The target is a glyoxalase-related protein domain-containing protein from Enterobacterales, possibly just one domain of it: MSHTENNDNLLCTRIEALKLTAVQDSIKQVITGFVVEGQLDITQLKLHAHLLRKKLQAEGTTLKTTHAQELVACKHGFRNWQAAIVGLKP

The starting design is a 75-residue minibinder: SAEEIVLEYFGAKSMMSYSPEIRRKVVRVFENILKGKIKNARNTLMEIRKLDPELYEEVEIVFPYFVKRWKRRNQ

Co-folded model of the target and the binder:
Amino acid sequence: MSHTENNDNLLCTRIEALKLTAVQDSIKQVITGFVVEGQLDITQLKLHAHLLRKKLQAEGTTLKTTHAQELVACKHGFRNWQAAIVGLKP
Amino acid sequence: SAEEIVLEYFGAKSMMSYSPEIRRKVVRVFENILKGKIKNARNTLMEIRKLDPELYEEVEIVFPYFVKRWKRRNQ
């Protein structure tokens, strides 16, 4: 199974755990459009979480910052936001 | 352009809810970053903090990404 399919499973599981299934397609559409410039770092994940929040807010869905951060971490294969912070420390 | 960054990263509709003064300051933050005037950009961000702390927090999230991008492109 490729890393992309494993990350998709992580993302979908987290979406369900956060009770965001009603907007799952929108989350996946937005989050897959984010581009990493250079090496992935926590600054870019914070930016992507912010953009996810703004995009969903424009569609009428309020998303907590902590939930958006968990989702972008899962997209990149981290189990949660704290794992992303530790794994992407310089 | 700085205006395009603000529209893309904060949203046109959301930005129209702020006063022209605050909108101009947000644009000026990114204008200064694009010119490499990072200290001026930081000072403008601190002005935003005094006027609208919640907007400051959002701009502060985006700010370091563009500073790093400027440094990469202007090595």

The site is mostly helical. The target's L47, H50 and L51 offer a surface to pack against, with acidic loop residues E37 and D41 on one side and basic R53 and K54 on the other. The binder meets it with its first and fifth helices. All structures and binding outcomes here are computed predictions, not experimental measurements.

Each trial mutates the running best, initially the starting design.

Trial 1. Gain, loss or no change from Y9K?

Prediction: A large loss. In the binder's first helix, Y9 rests against the target's L47 and L51 and makes a backbone hydrogen bond with H50. With lysine, no reliable binding pose emerges, probably because a flexible, charged side chain covers leucines poorly.

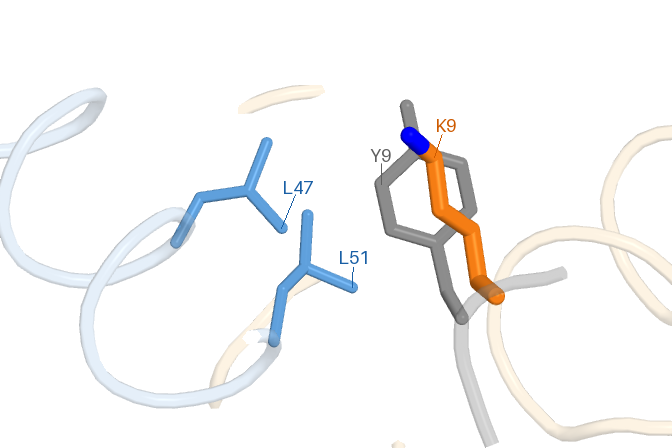
Y9K beside target L47 and L51, with the old side chain in gray, the new one in orange and target residues in blue. The close-ups each come from a single predicted structure, whose polar contacts are dashed; the text counts only contacts that most of the models share.

Trial 2. Is E58Y a better binder, a worse binder or equivalent?

Prediction: A far worse binder. E58, in the binder's fifth helix, lies against the target's H50 and forms a salt bridge with K54. Tyrosine removes the charge and adds bulk, and the binder's placement becomes uncertain.

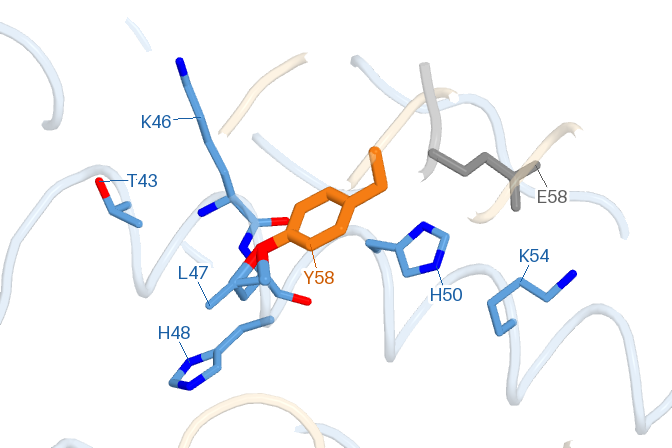
E58Y with nearby target residues, including L47, H50 and K54.

Trial 3. How does Y65T rate as a change to binding?

Prediction: Very harmful, most likely. The binder's Y65, also in the fifth helix, hydrogen-bonds to the target's E37 and leans on Q44 and L47. The variant has no convincing docked arrangement, perhaps because threonine is too short to replace the ring and less comfortable in a helix.

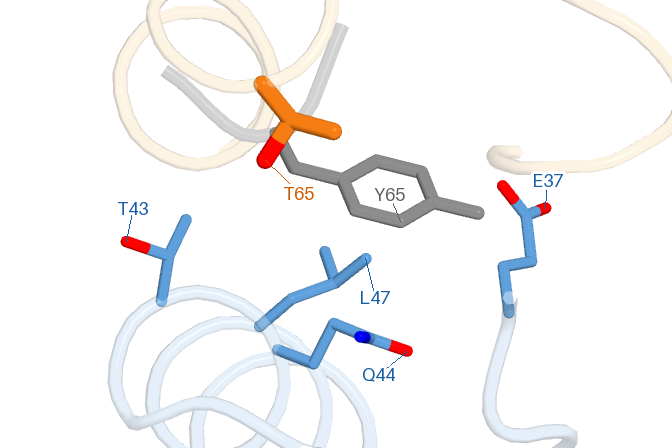
Y65T alongside target E37, T43, Q44 and L47.

Trial 4. Does E58N make the association more or less stable?

Prediction: Less stable. Asparagine is polar but neutral, so it cannot keep the salt bridge to the target's K54, and the pose is again uncertain. Since it adds no bulk, the loss suggests that charge matters here.

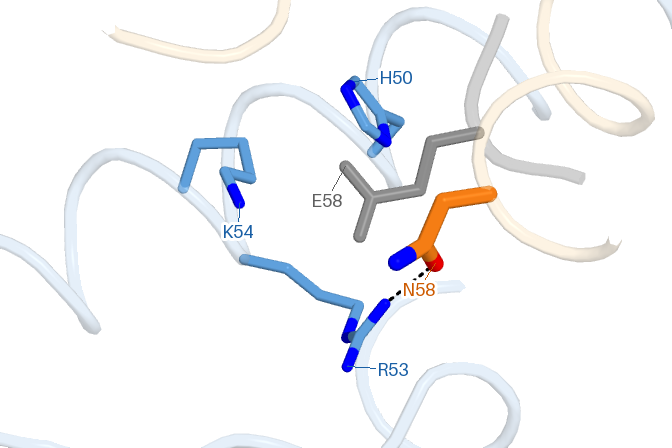
E58N near target H50, R53 and K54.

Trial 5. Where does L7E rank against the running best?

Prediction: About level. Neither leucine nor glutamate keeps a consistent contact with the target from this first-helix position, which may explain the tolerance. The starting design remains the running best.

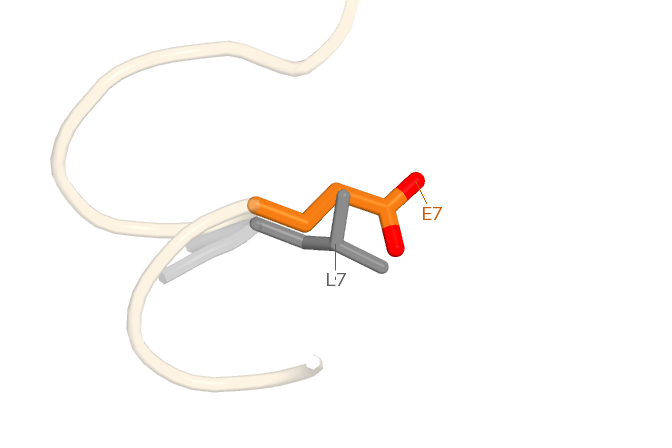
L7E, with no target residue close enough to draw.

Trial 6. Does S14E bring a gain, a loss or no change?

Prediction: A gain. Serine, in the binder's second helix, only grazes the target's K54, whereas the longer, negative glutamate forms a salt bridge with it. The binder's E58 also picks up a bridge to target R53, while binder P64 eases away from target T43. Better pairing with the basic patch is the likely benefit, and S14E is carried forward.

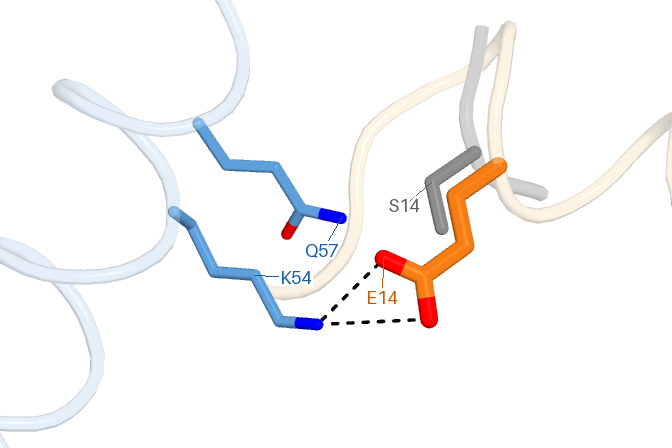
S14E beside target K54 and Q57.

Trial 7. With E14 in place, is E58Y better, worse or equivalent?

Prediction: A far worse binder. The glutamate being replaced now pairs with the target's R53 and K54 as well as touching H50. Tyrosine again leaves the complex poorly defined, so the binder's new E14 apparently cannot cover for it.

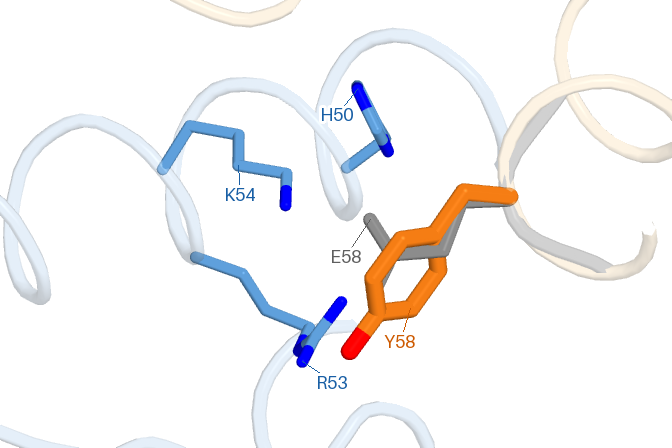
E58Y laid onto the earlier design's pose, with target H50, R53 and K54.

Trial 8. Is Y9E beneficial, harmful or neutral for binding?

Prediction: Most likely very harmful. Glutamate replaces the ring that covers the target's L47 and L51, and no dependable pose remains. Both charges have now fared badly here, suggesting that this patch needs a largely nonpolar partner.

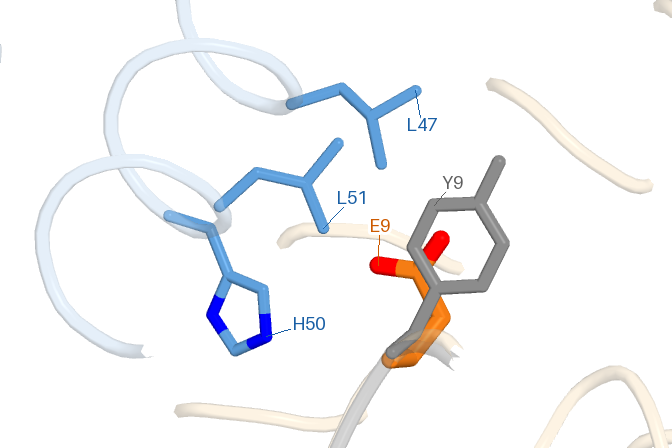
Y9E overlaid on the earlier design's pose, with target L47, H50 and L51.

Trial 9. What does F10Y do to the stability of the association?

Prediction: It becomes much less stable. F10, in the binder's first helix, sits against the target's H50. Tyrosine adds only a hydroxyl, yet the binder can no longer be placed with confidence. The hydroxyl may lack room or a hydrogen-bond partner, though the contacts do not settle this.

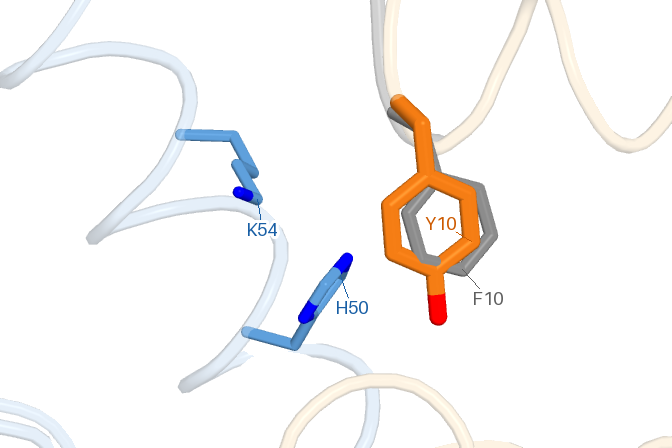
F10Y next to target H50 and K54.

Trial 10. How should E8W be ranked against the running best?

Prediction: Far below it. The binder's E8, in the first helix, only brushes the target's L51. Tryptophan might seem a natural partner for leucine, but the variant finds no clear binding mode. So faint an original contact does not explain the size of the loss.

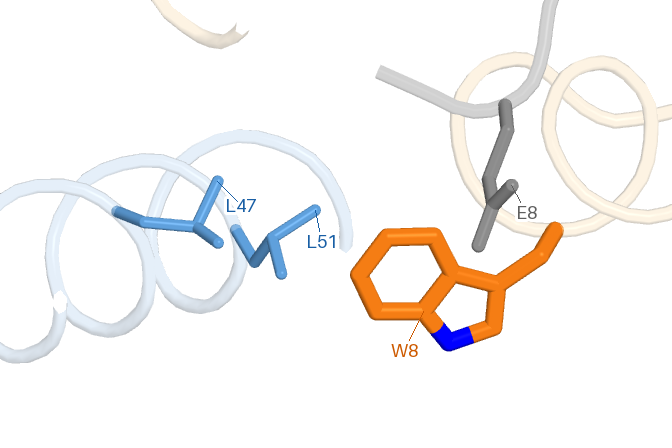
E8W near target L47 and L51.

Trial 11. Gain, loss or no change from Y65F?

Prediction: A gain. Phenylalanine gives up the hydrogen bond to the target's E37 but packs against that residue, as well as Q44 and L47. Meanwhile, the binder's R69 gains a salt bridge to E37. Together with Y65T, this suggests that the ring is what counts, and that removing the hydroxyl lets E37 take another charged partner. Y65F joins the running best.

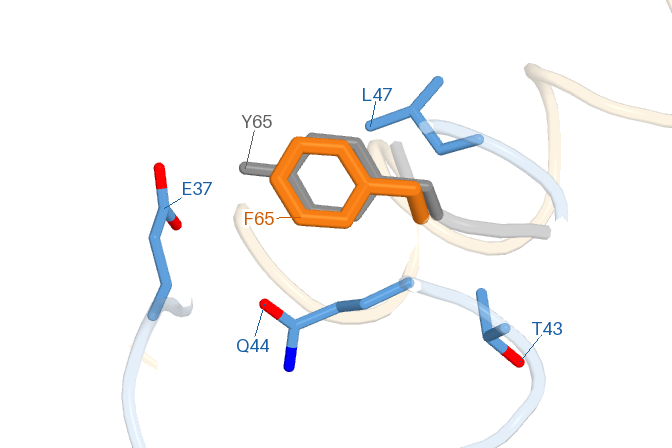
Y65F among target E37, T43, Q44 and L47.

Trial 12. Does P64E make a better, worse or equivalent binder?

Prediction: A far better binder. Proline and glutamate both merely skim the target's T43, and the binder's V62 loses its contact with target H50, so the contacts do not explain the gain. One possibility is that replacing proline, which cannot donate a backbone hydrogen bond, steadies the fifth helix. P64E is kept.

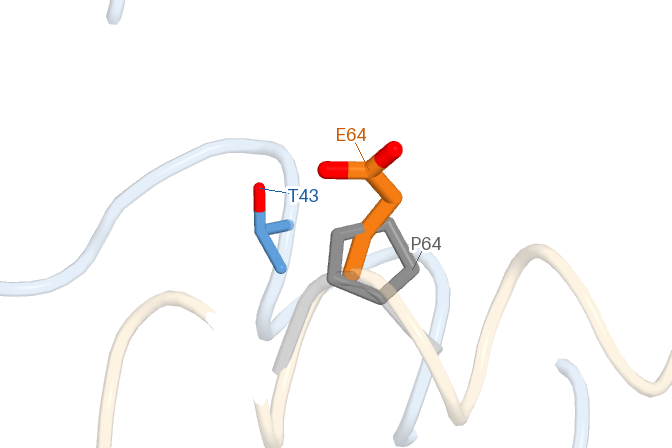
P64E beside target T43.

Trial 13. How does E58D rate as a change to binding?

Prediction: Neutral, most likely. Aspartate preserves the packing against the target's H50 and the salt bridges to R53 and K54, while binder V62 regains contact with H50. A shorter side chain seems acceptable provided it stays acidic. The running best retains E58.

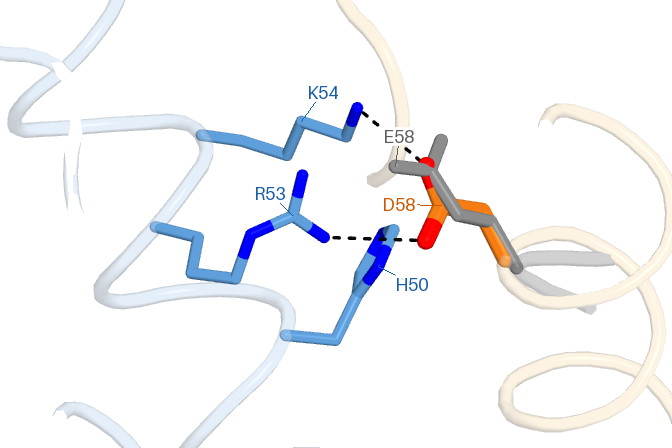
E58D with target H50, R53 and K54.

Trial 14. Does R69D make the association more or less stable?

Prediction: Much less stable. R69, in the binder's fifth helix, pairs with the target's E37, and aspartate puts a like charge there instead. The binder's F65 and R72 also lose their contacts with E37, although F65 now meets target T43. Repulsion plausibly unsettles this whole corner.

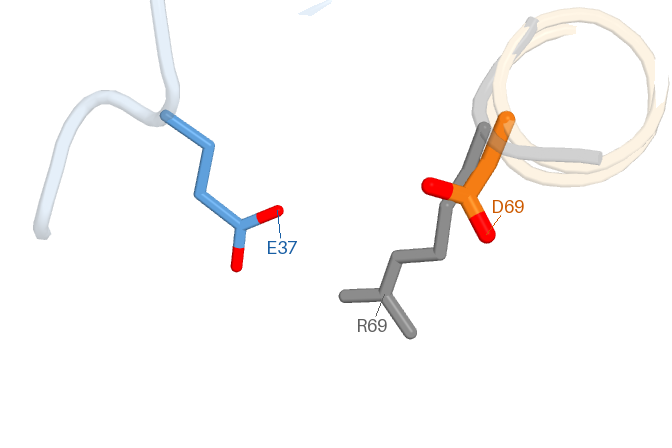
R69D near target E37.

Trial 15. Where does E58W rank against the running best?

Prediction: Far below it. Tryptophan lies against the target's H50 and K54 but forfeits the salt bridges to R53 and K54. Binder F10 also loses target H50, and binder V62 loses target L47. The big ring appears to disturb its neighbors without making up for the missing charge.

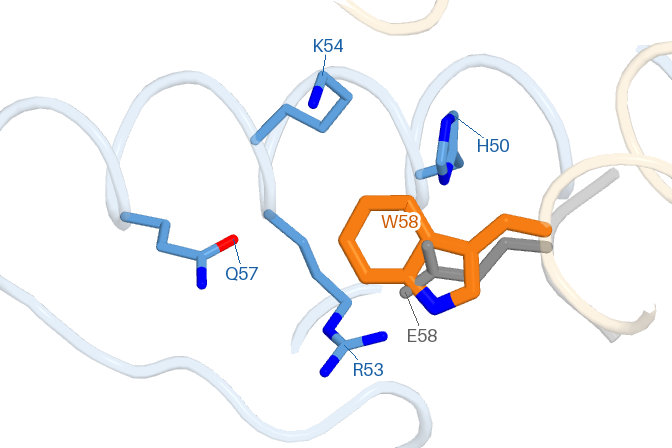
E58W alongside target H50, R53, K54 and Q57.

Trial 16. Is E64N a gain, a loss or no change?

Prediction: Essentially no change. Asparagine, like glutamate, scarcely reaches the target's T43. This supports the idea that P64E helps by removing proline more than by adding charge. E64 stays.

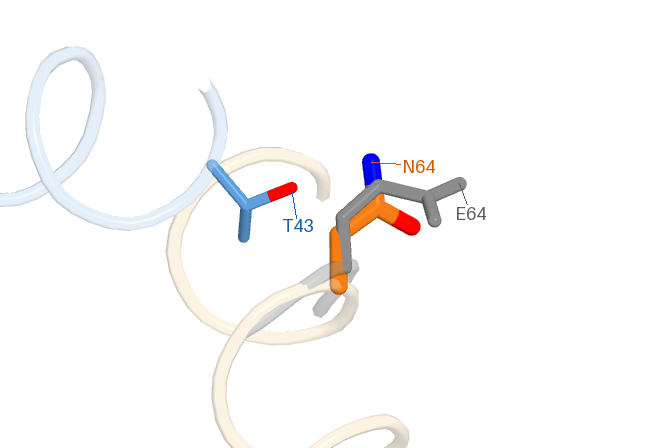
E64N next to target T43.

Trial 17. Is V62H a better binder, a worse binder or equivalent?

Prediction: A far worse binder. V62, in the binder's fifth helix, nestles against the target's L47. Histidine leaves no trustworthy pose, probably because it is too large or too polar for this spot.

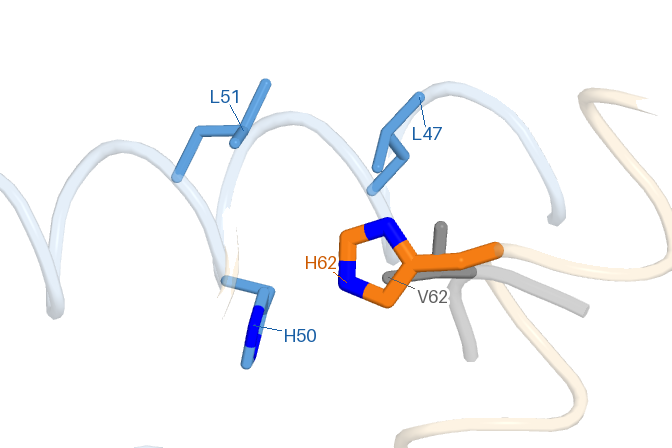
V62H with target L47, H50 and L51.

Trial 18. Is K68Y beneficial, harmful or neutral for binding?

Prediction: Very harmful, most likely. From the fifth helix, the binder's K68 forms a salt bridge with the target's D41 and both hydrogen-bonds to and rests against T43. Tyrosine manages only a glancing contact with D41, and binder R72 loses its bridge to target E37. A neutral ring seems a poor match for this acidic loop.

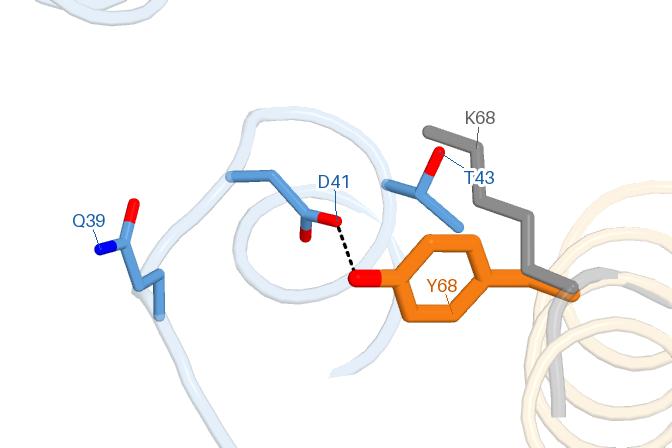
K68Y near target Q39, D41 and T43.

Trial 19. What does R69H do to the stability of the association?

Prediction: It becomes much less stable. Histidine trades the salt bridge with the target's E37 for a hydrogen bond to D41 and packing against Q44, and binder R72 gains a hydrogen bond to the E37 backbone. These contacts apparently cannot replace arginine's reach and dependable positive charge, a reading that also fits R69D.

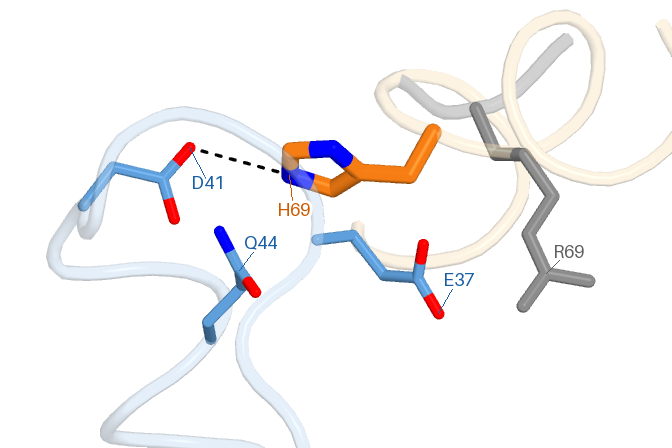
R69H among target E37, D41 and Q44.

The overall best design carries S14E, Y65F and P64E. It has a confidently modelled interface and is predicted to bind far better than the start.

Its sequence is: SAEEIVLEYFGAKEMMSYSPEIRRKVVRVFENILKGKIKNARNTLMEIRKLDPELYEEVEIVFEFFVKRWKRRNQ

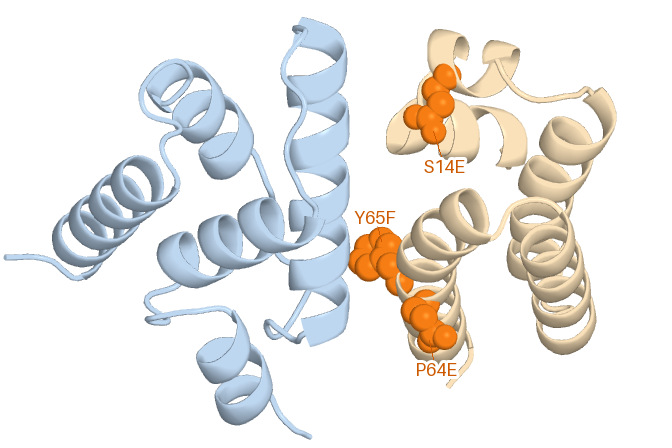
The whole final complex, with the target in pale blue, the binder in pale orange and the side chains from S14E, Y65F and P64E as orange spheres.

So what does this target want from a binder? In the center, the predictions favor closely fitted, largely nonpolar side chains: binder Y9 over target L47 and L51, F10 against target H50, a compact V62 against target L47, and the F65 ring across target E37, Q44 and L47. Binder I61 also rests on target K46, though no trial tests it. Charges at position 9, hydroxyls on the rings at 10 and 65, threonine at 65, histidine at 62 and tryptophan at nearby position 8 are all disfavored.

On the flanks, the predictions favor complementary charge. Acidic residues at binder positions 14 and 58 suit the target's basic patch of R53 and K54, with either glutamate or aspartate serving at 58. The binder's positive K68, R69 and R72 suit the target's E37 and D41. Avoid trading these salt bridges for aromatic bulk or neutral polar groups, and keep proline out of position 64, where glutamate and asparagine are predicted to do about equally well.